# Matching a Basic, Greasy Surface: A Worked Example in Minibinder Design

The target is an AlpA family phage regulatory protein from Pseudohongiella sp., and the binder is a 91-residue helical minibinder. The site poses a mixed chemical problem. Four basic residues of the target, Arg11, Lys23, Lys40 and Arg44, surround a greasier patch that includes Met12, Pro13, Tyr27, Ile30, Pro38 and Phe48. A binder has to cover the patch without leaving the positive charges unanswered. In the starting design, most of this work falls to helix 4, with help from the loop after it and from helix 5.

Every structure and every outcome below is computed; none has been measured in a laboratory. Each step alters the incumbent, the best design so far, and is compared with it.

Target sequence: MNQSTPIHLLRMPDVTKRMGVSKATIYNMINEGTFPPPVKLGERTSVFPEHEVAKLQTAIIAGASNEEVKQIVISIQETRKFGH

Starting binder sequence: LPGREEVKRRLIEVFKDRYKDPERVAEKVVSALESDEAFEEAENDEDLELVADDYMFFIMEIAPGEAPPSIDLLLDLFKVLHAAWLLMKAQ

Computed backbone of the complex, before any changes:
């Protein structure tokens, strides 16, 4: 039984597909602090860790408030620092 | 074929109602595009879509806390610029 998801780095089209929203919605959420910002690969390539997207999906499905989502985003970014 | 100054003017129009210093943001974008391998090597609209997404994030870093521009307008402009670049390269 496959119980783990491989680590994937998603591009923006994958993120919009996963979240079921427009790119504009994702950009606005990042700007407002309700979606984690991308990770840079090199100078300008932006990627999104799939497990972070999944964490946000789970919280939203569970009815997390806007404030709870912002706290989750902060927690995600703090986790990136430790895994640095 | 649009030149560098025409590209910059078009970017300023996209940015002027959104950014405090639209000329600065436009100049940074133009300068980045002039040596961007992903832009230069793009073969189709899907490639350019990825480039435009990456530039949207670049723009958001240059002018943090300001409303992002229309991704559709940025992509449309990049398509025009890329077509002009290919024509120039084909000489």
């Amino acid at each position: 039984m496959n119980q783990s998801t491989p680590i994937h780095l998603l591009r923006m089209p994958d993120v919009t597909k996963r979240m079921g929203v427009s790119k504009a919605t994702i950009y606005n959420m990042i700007n407002e602090g309700t979606f984690p910002p991308p990770v840079k690969l090199g100078e300008r390539t932006s990627v999104f860790p799939e497990h972070e997207v999944a964490k946000l999906q789970t919280a939203i499905i569970a009815g997390a408030s806007n404030e709870e989502v912002k706290q989750i985003v902060i927690s995600i970014q703090e986790t990136r620092k430790f895994g640095h | 074929l649009p030149g560098r100054e025409e590209v910059k003017r078009r970017l300023i129009e996209v940015f002027k109602d959104r950014y405090k210093d639209p000329e600065r943001v436009a100049e940074k974008v133009v300068s980045a595009l002039e040596s961007d391998e992903a832009f230069e090597e793009a073969e189709n609209d899907e490639d350019l879509e990825l480039v435009a997404d990456d530039y949207m994030f670049f723009i958001m870093e240059i002018a943090p806390g300001e409303a992002p521009p229309s991704i559709d307008l940025l992509l449309d402009l990049f398509k025009v610029l890329h077509a002009a670049w290919l024509l120039m390269k084909a000489q």

## Step 1: D53W

The incumbent is the starting design. Asp53 of the binder, on helix 4, forms a salt bridge with the target's Lys23, hydrogen-bonds to Tyr27 and packs against Met12. The change puts a large, neutral tryptophan there.

D53W is expected to hurt badly, and the incumbent stays. The model finds no reliable placement for the variant, so its new contacts cannot be described. A likely reason is that tryptophan cannot supply the negative charge that Lys23 had been paired with.

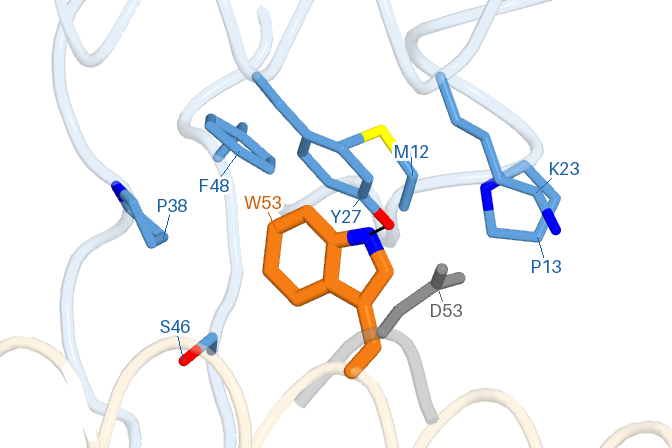
Close-up of D53W, with the old aspartate in gray, the new tryptophan in orange and the target's Met12, Pro13, Lys23, Tyr27, Pro38, Ser46 and Phe48 in blue. Here and below, any dashes link polar atoms that lie close in one sampled model; some don't hold up in repeat predictions, and the text doesn't count them.

## Step 2: D53K/F57V

Two helix 4 changes come together. Asp53 has the contacts just described. Phe57 sits in the greasy patch, touching the target's Met12, Tyr27, Ile30, Pro38, Ser46 and Phe48. Lysine replaces the first and the smaller valine the second.

Together they are expected to hurt badly, so the incumbent is kept. Again no trustworthy pose emerges. Lysine would probably repel Lys23 while valine fills less of the patch, but the pair does not show how much each change costs.

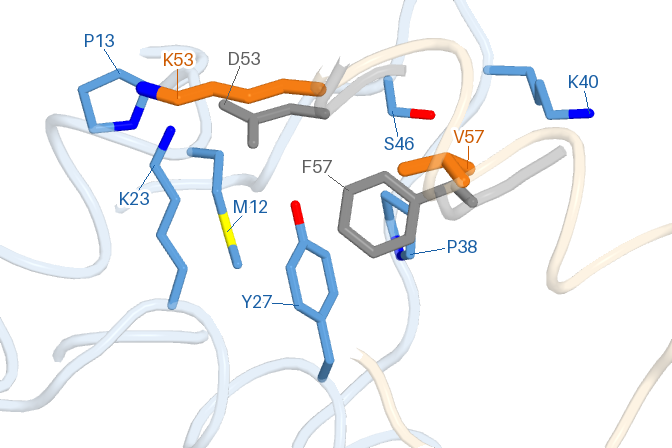
D53K and F57V laid onto the earlier design's pose, near the target's Met12, Pro13, Lys23, Tyr27, Pro38, Lys40 and Ser46.

## Step 3: R24K

Arg24, on the binder's helix 2, has no lasting contact with the target. The change to lysine keeps its positive charge.

The prediction barely moves, and the incumbent stays. Lys24 makes no lasting contact either, which is probably why so mild a swap matters so little.

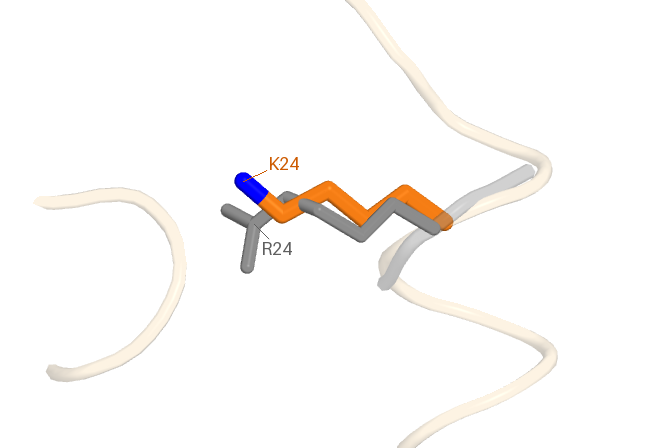
Close-up of R24K, with no target residue near enough to be drawn.

## Step 4: F58Y/L74F

Phe58, on helix 4, packs against the target's Arg44. Leu74, on helix 5, has no steady contact. The changes make them tyrosine and phenylalanine.

This pair is expected to help, and the double variant becomes the incumbent. Tyr58 still packs on Arg44, while Phe74 now reaches Lys23. Nearby, Ala32 gains contact with Arg44, Pro68 with Asn31 and Pro69 with Tyr27, though Met60 loses Ile30 and Ile71 loses Tyr27. An aromatic ring can sit well against a lysine, which may favor Phe74, but the two changes are not separated.

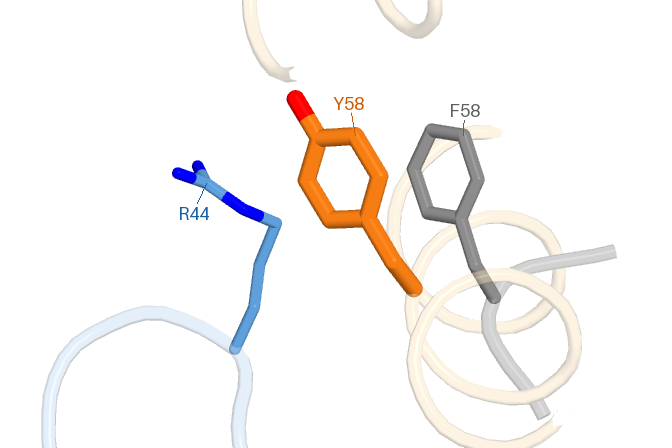
Close-up of F58Y beside the target's Arg44.

## Step 5: E40R

Glu40 lies on the binder's helix 3 and does not touch the target steadily. Arginine reverses its charge.

Little difference is expected, so the incumbent carries on. Arg40 also stays clear of the target, and at that remove even a reversed charge seems to count for little.

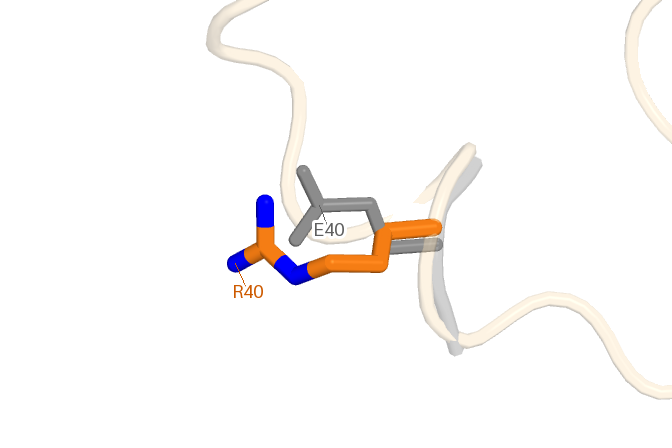
Close-up of E40R, with no target residue near enough to be drawn.

## Step 6: D54W

Asp54, on helix 4, forms a salt bridge with the target's Arg11, and its side chain hydrogen-bonds to the backbone of Ser46. It also packs on Arg44 and Thr45. Tryptophan takes its place.

The change is expected to hurt badly, and the incumbent is retained. Trp54 keeps only the packing on Arg44. Ala32 and Tyr55 lose their contact with Arg44, and small gains by Asp36, Met60 and Ile71 do not compensate. The likeliest cause is the loss of a charged, hydrogen-bonding group beside Arg11.

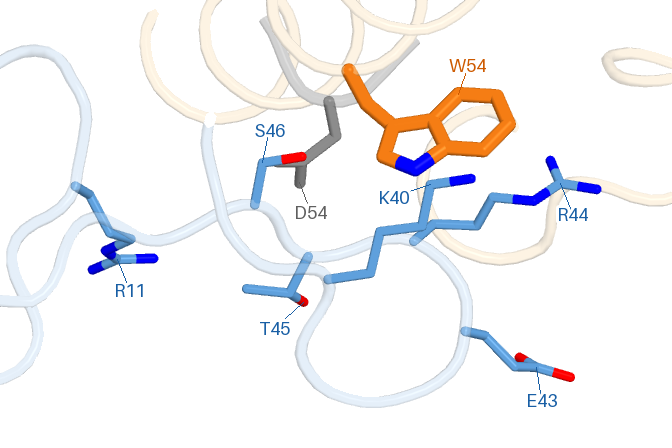
Close-up of D54W with the target's Arg11, Lys40, Glu43, Arg44, Thr45 and Ser46.

## Step 7: Y55F/P69L

Tyr55, on helix 4, packs on the target's Arg44 and hydrogen-bonds to it. Pro69, in the loop before helix 5, packs on Tyr27 and Asn31, and its backbone hydrogen-bonds to Asn31. The changes are to phenylalanine and leucine.

As a pair they are expected to hurt, so neither is carried forward. Phe55 still packs on Arg44 but has no hydroxyl with which to hydrogen-bond. Leu69 has no steady contact, and Phe74 loses Lys23. The missing hydroxyl is a plausible cause, but this step alone cannot separate it from the loop change.

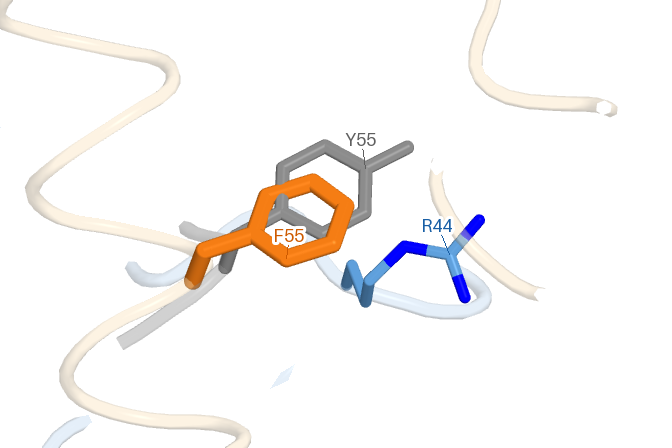
Close-up of Y55F beside the target's Arg44.

## Step 8: P69L

Here the loop change is made alone, with Tyr55 kept. Pro69 starts from the same contacts with the target's Tyr27 and Asn31.

Alone, P69L is expected to help, and it joins F58Y and L74F in a new incumbent. Leu69 packs on Tyr27 and Ile30 and keeps the backbone hydrogen bond to Asn31. Ile71 gains Lys23, while Asp53 loses its packing there and Pro68 its firm hold on Asn31. Leucine probably suits the greasy side of the site. The comparison with step 7 also places the harm there on Y55F, at least when the two are combined.

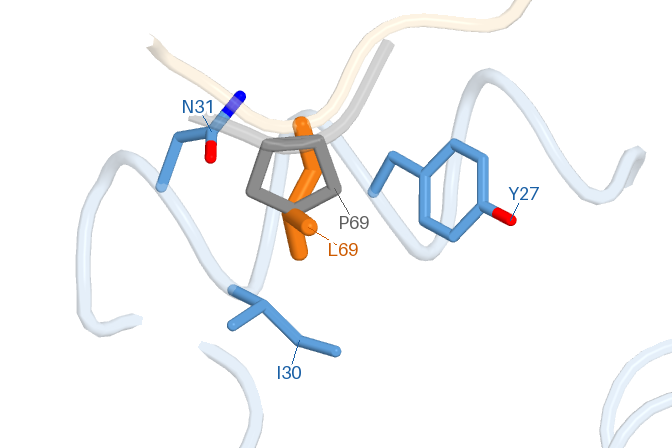
Close-up of P69L with the target's Tyr27, Ile30 and Asn31.

## Step 9: Y55E

Tyr55 packs on the target's Arg44 in the incumbent. Glutamate offers a negative charge in place of the ring.

A large loss is expected, and the incumbent stands. Glu55 makes no steady contact, even with a basic residue nearby. Ser35 and Asp36 shift their contacts with Arg44, Glu49 gains a salt bridge with Lys23, and Leu69 lets go of Tyr27. It seems that charge alone does not replace the broad ring at this position.

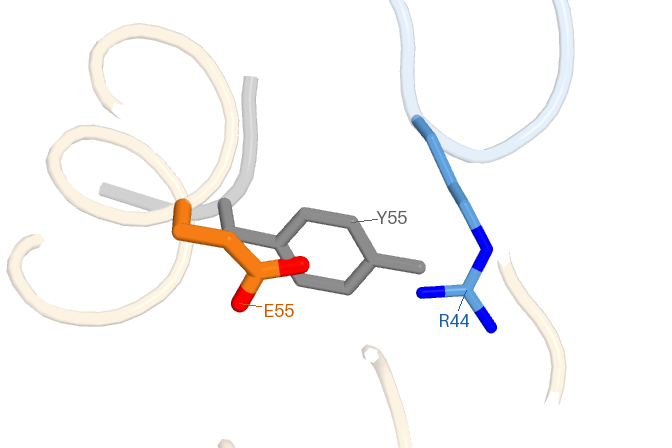
Close-up of Y55E beside the target's Arg44.

## Step 10: A32H

Ala32, on helix 2, packs on the target's Arg44 and hydrogen-bonds to it through its backbone. Histidine is much bulkier.

This change is expected to hurt badly, so alanine stays. His32 keeps both contacts and adds a side-chain hydrogen bond to Arg44. Yet Tyr55 loses Arg44, and Leu69 loses Tyr27 and Ile30. The extra bulk may disturb these neighbors, though the contacts do not settle the matter.

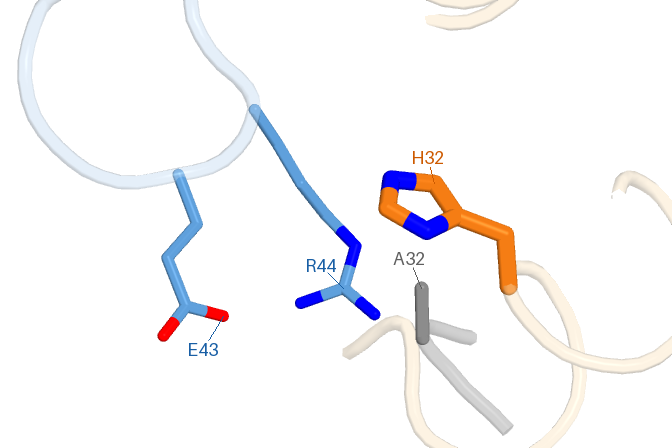
Close-up of A32H with the target's Glu43 and Arg44.

## Step 11: L69P/F74Y

One change returns Leu69, which touches the target's Tyr27, Ile30 and Asn31, to proline. The other turns Phe74, which packs on Lys23, into tyrosine.

The pair is expected to hurt and is not kept. Pro69 retains only Tyr27, whereas Tyr74 hydrogen-bonds to Lys23 and packs on Lys23 and Tyr27. Losing leucine's contacts may be enough to explain the result, given step 8; the effect of F74Y stays unresolved.

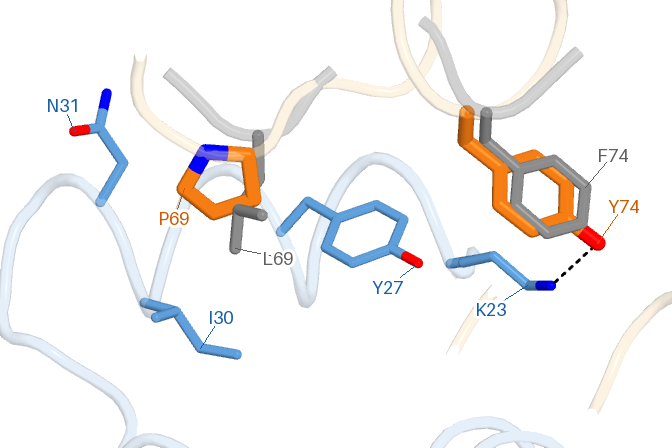
Close-up of L69P and F74Y with the target's Lys23, Tyr27, Ile30 and Asn31.

## Step 12: H82E

His82, on helix 5, has no steady contact with the target. Glutamate makes the position acidic.

The expected result is essentially unchanged, and the incumbent remains. Glu82 does not reach the target either, so its charge probably has little to act on.

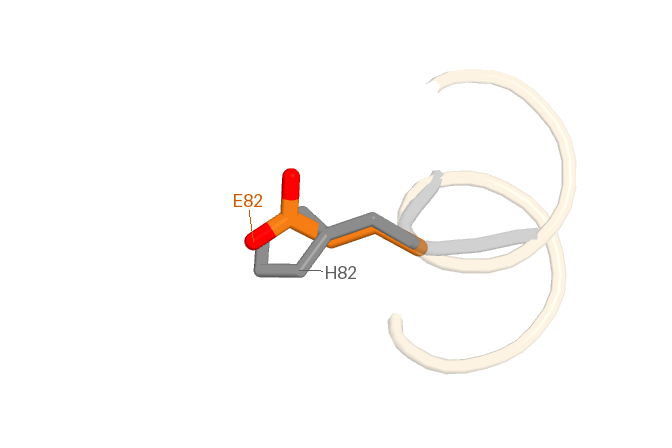
Close-up of H82E, with no target residue near enough to be drawn.

## Step 13: P68S

Pro68, in the loop beside Leu69, only grazes the target's Asn31. The change is to the small, polar serine.

P68S is expected to hurt badly, and proline is kept. Ser68 does gain a hydrogen bond to Asn31, but Leu69 loses all its contacts with Tyr27, Ile30 and Asn31. Serine is more flexible than proline, so the loop may no longer hold Leu69 in place.

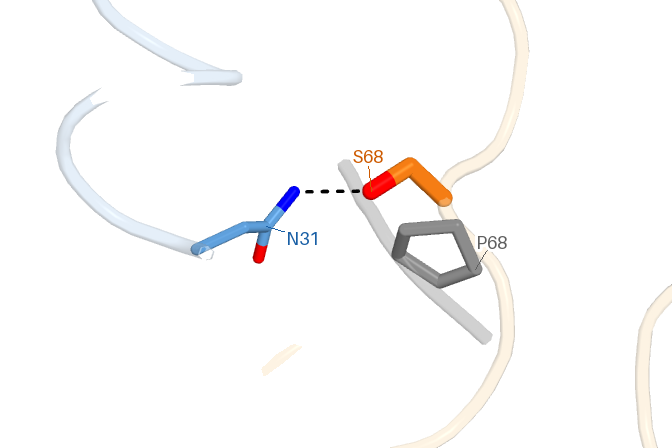
Close-up of P68S beside the target's Asn31.

## Step 14: S35E/L69P

Ser35, on helix 2, lies at the edge of contact with the target's Arg44. Leu69 has the contacts given in step 11. The changes are to glutamate and proline.

Together they are expected to hurt, leaving the incumbent in place. Glu35 finds no steady partner. Pro69 packs on Tyr27 and Asn31 and keeps its backbone hydrogen bond, but loses Ile30. The return to proline could account for the loss, so S35E cannot be judged separately.

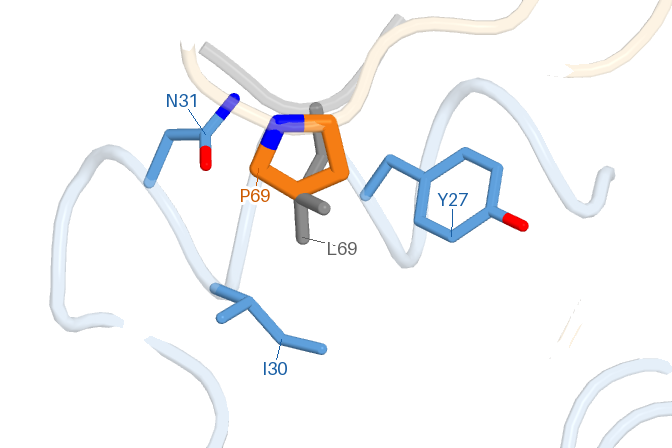
Close-up of L69P with the target's Tyr27, Ile30 and Asn31.

## Step 15: D53F/E61M

Asp53 still has its salt bridge with the target's Lys23 and its hydrogen bond to Tyr27. Glu61, also on helix 4, forms a salt bridge with Lys40. Phenylalanine and methionine replace these two acids.

The pair is expected to hurt badly, and the incumbent stays. Phe53 packs on Met12, Tyr27, Ser46 and Phe48, and Met61 on Lys40, but both salt bridges are gone. Added greasy contact apparently does not repay the lost charge, though the cost of each change is unknown.

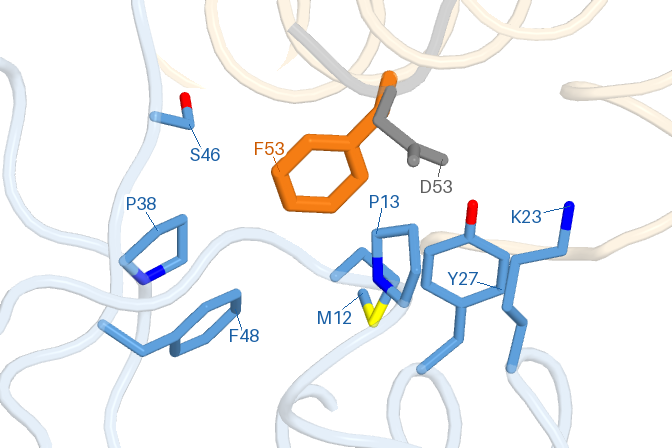
Close-up of D53F with the target's Met12, Pro13, Lys23, Tyr27, Pro38, Ser46 and Phe48.

## Step 16: L50V

Leu50, on helix 4, packs on the target's Arg11 and Pro13. Valine is also greasy, but shorter.

Even this modest trim is expected to hurt badly, and leucine is retained. Val50 still touches Pro13 but no longer Arg11, and Ala32 loses its backbone hydrogen bond to Arg44. Valine's shorter reach is the simplest explanation.

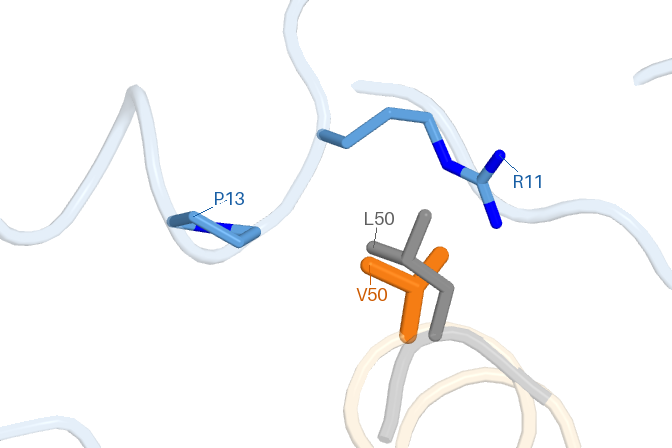
Close-up of L50V with the target's Arg11 and Pro13.

## The Final Design

The best design is the incumbent from step 8, which carries F58Y, L74F and P69L. It is predicted to bind much better than the starting design.

Final binder sequence: LPGREEVKRRLIEVFKDRYKDPERVAEKVVSALESDEAFEEAENDEDLELVADDYMFYIMEIAPGEAPLSIDLFLDLFKVLHAAWLLMKAQ

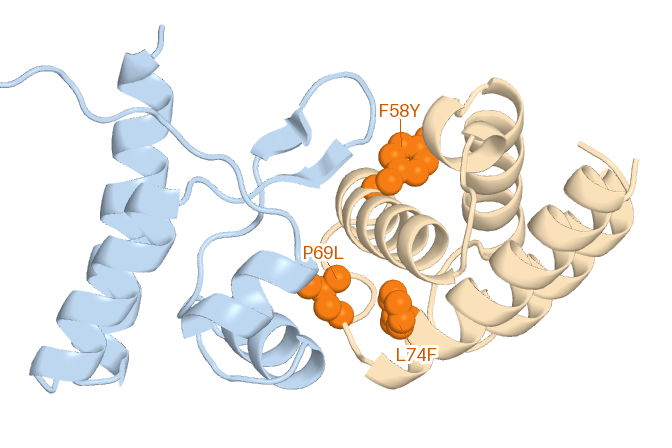
The whole final complex, with the target in pale blue, the binder in pale orange and the side chains that differ from the start as orange spheres.

## What This Target Wants from a Binder

The predictions favor acids placed precisely against the target's basic residues. Position 53 should stay aspartate, facing Lys23 and Tyr27: every replacement tried fares badly, although only tryptophan was tested alone. Position 54 also favors aspartate, for Arg11 and Ser46. Glutamate at 61 suits Lys40, but its own worth is not isolated.

Between these charges, the site favors greasy side chains of the right size. Position 50 wants leucine rather than valine, and position 69 leucine rather than proline. Phenylalanine at 57 covers much of the patch, though it was altered only alongside Asp53.

Arg44 calls for more than charge. Position 55 favors tyrosine, with both ring and hydroxyl, and position 32 favors a small alanine. Tyrosine at 58 and phenylalanine at 74 are favored as a pair. Proline at 68 is worth keeping despite its slight contact.

What to avoid is trading a well-placed acid for greasy bulk, or judging a change by its new contacts alone. Positions 24, 40 and 82, away from the target, appear tolerant of the changes tried.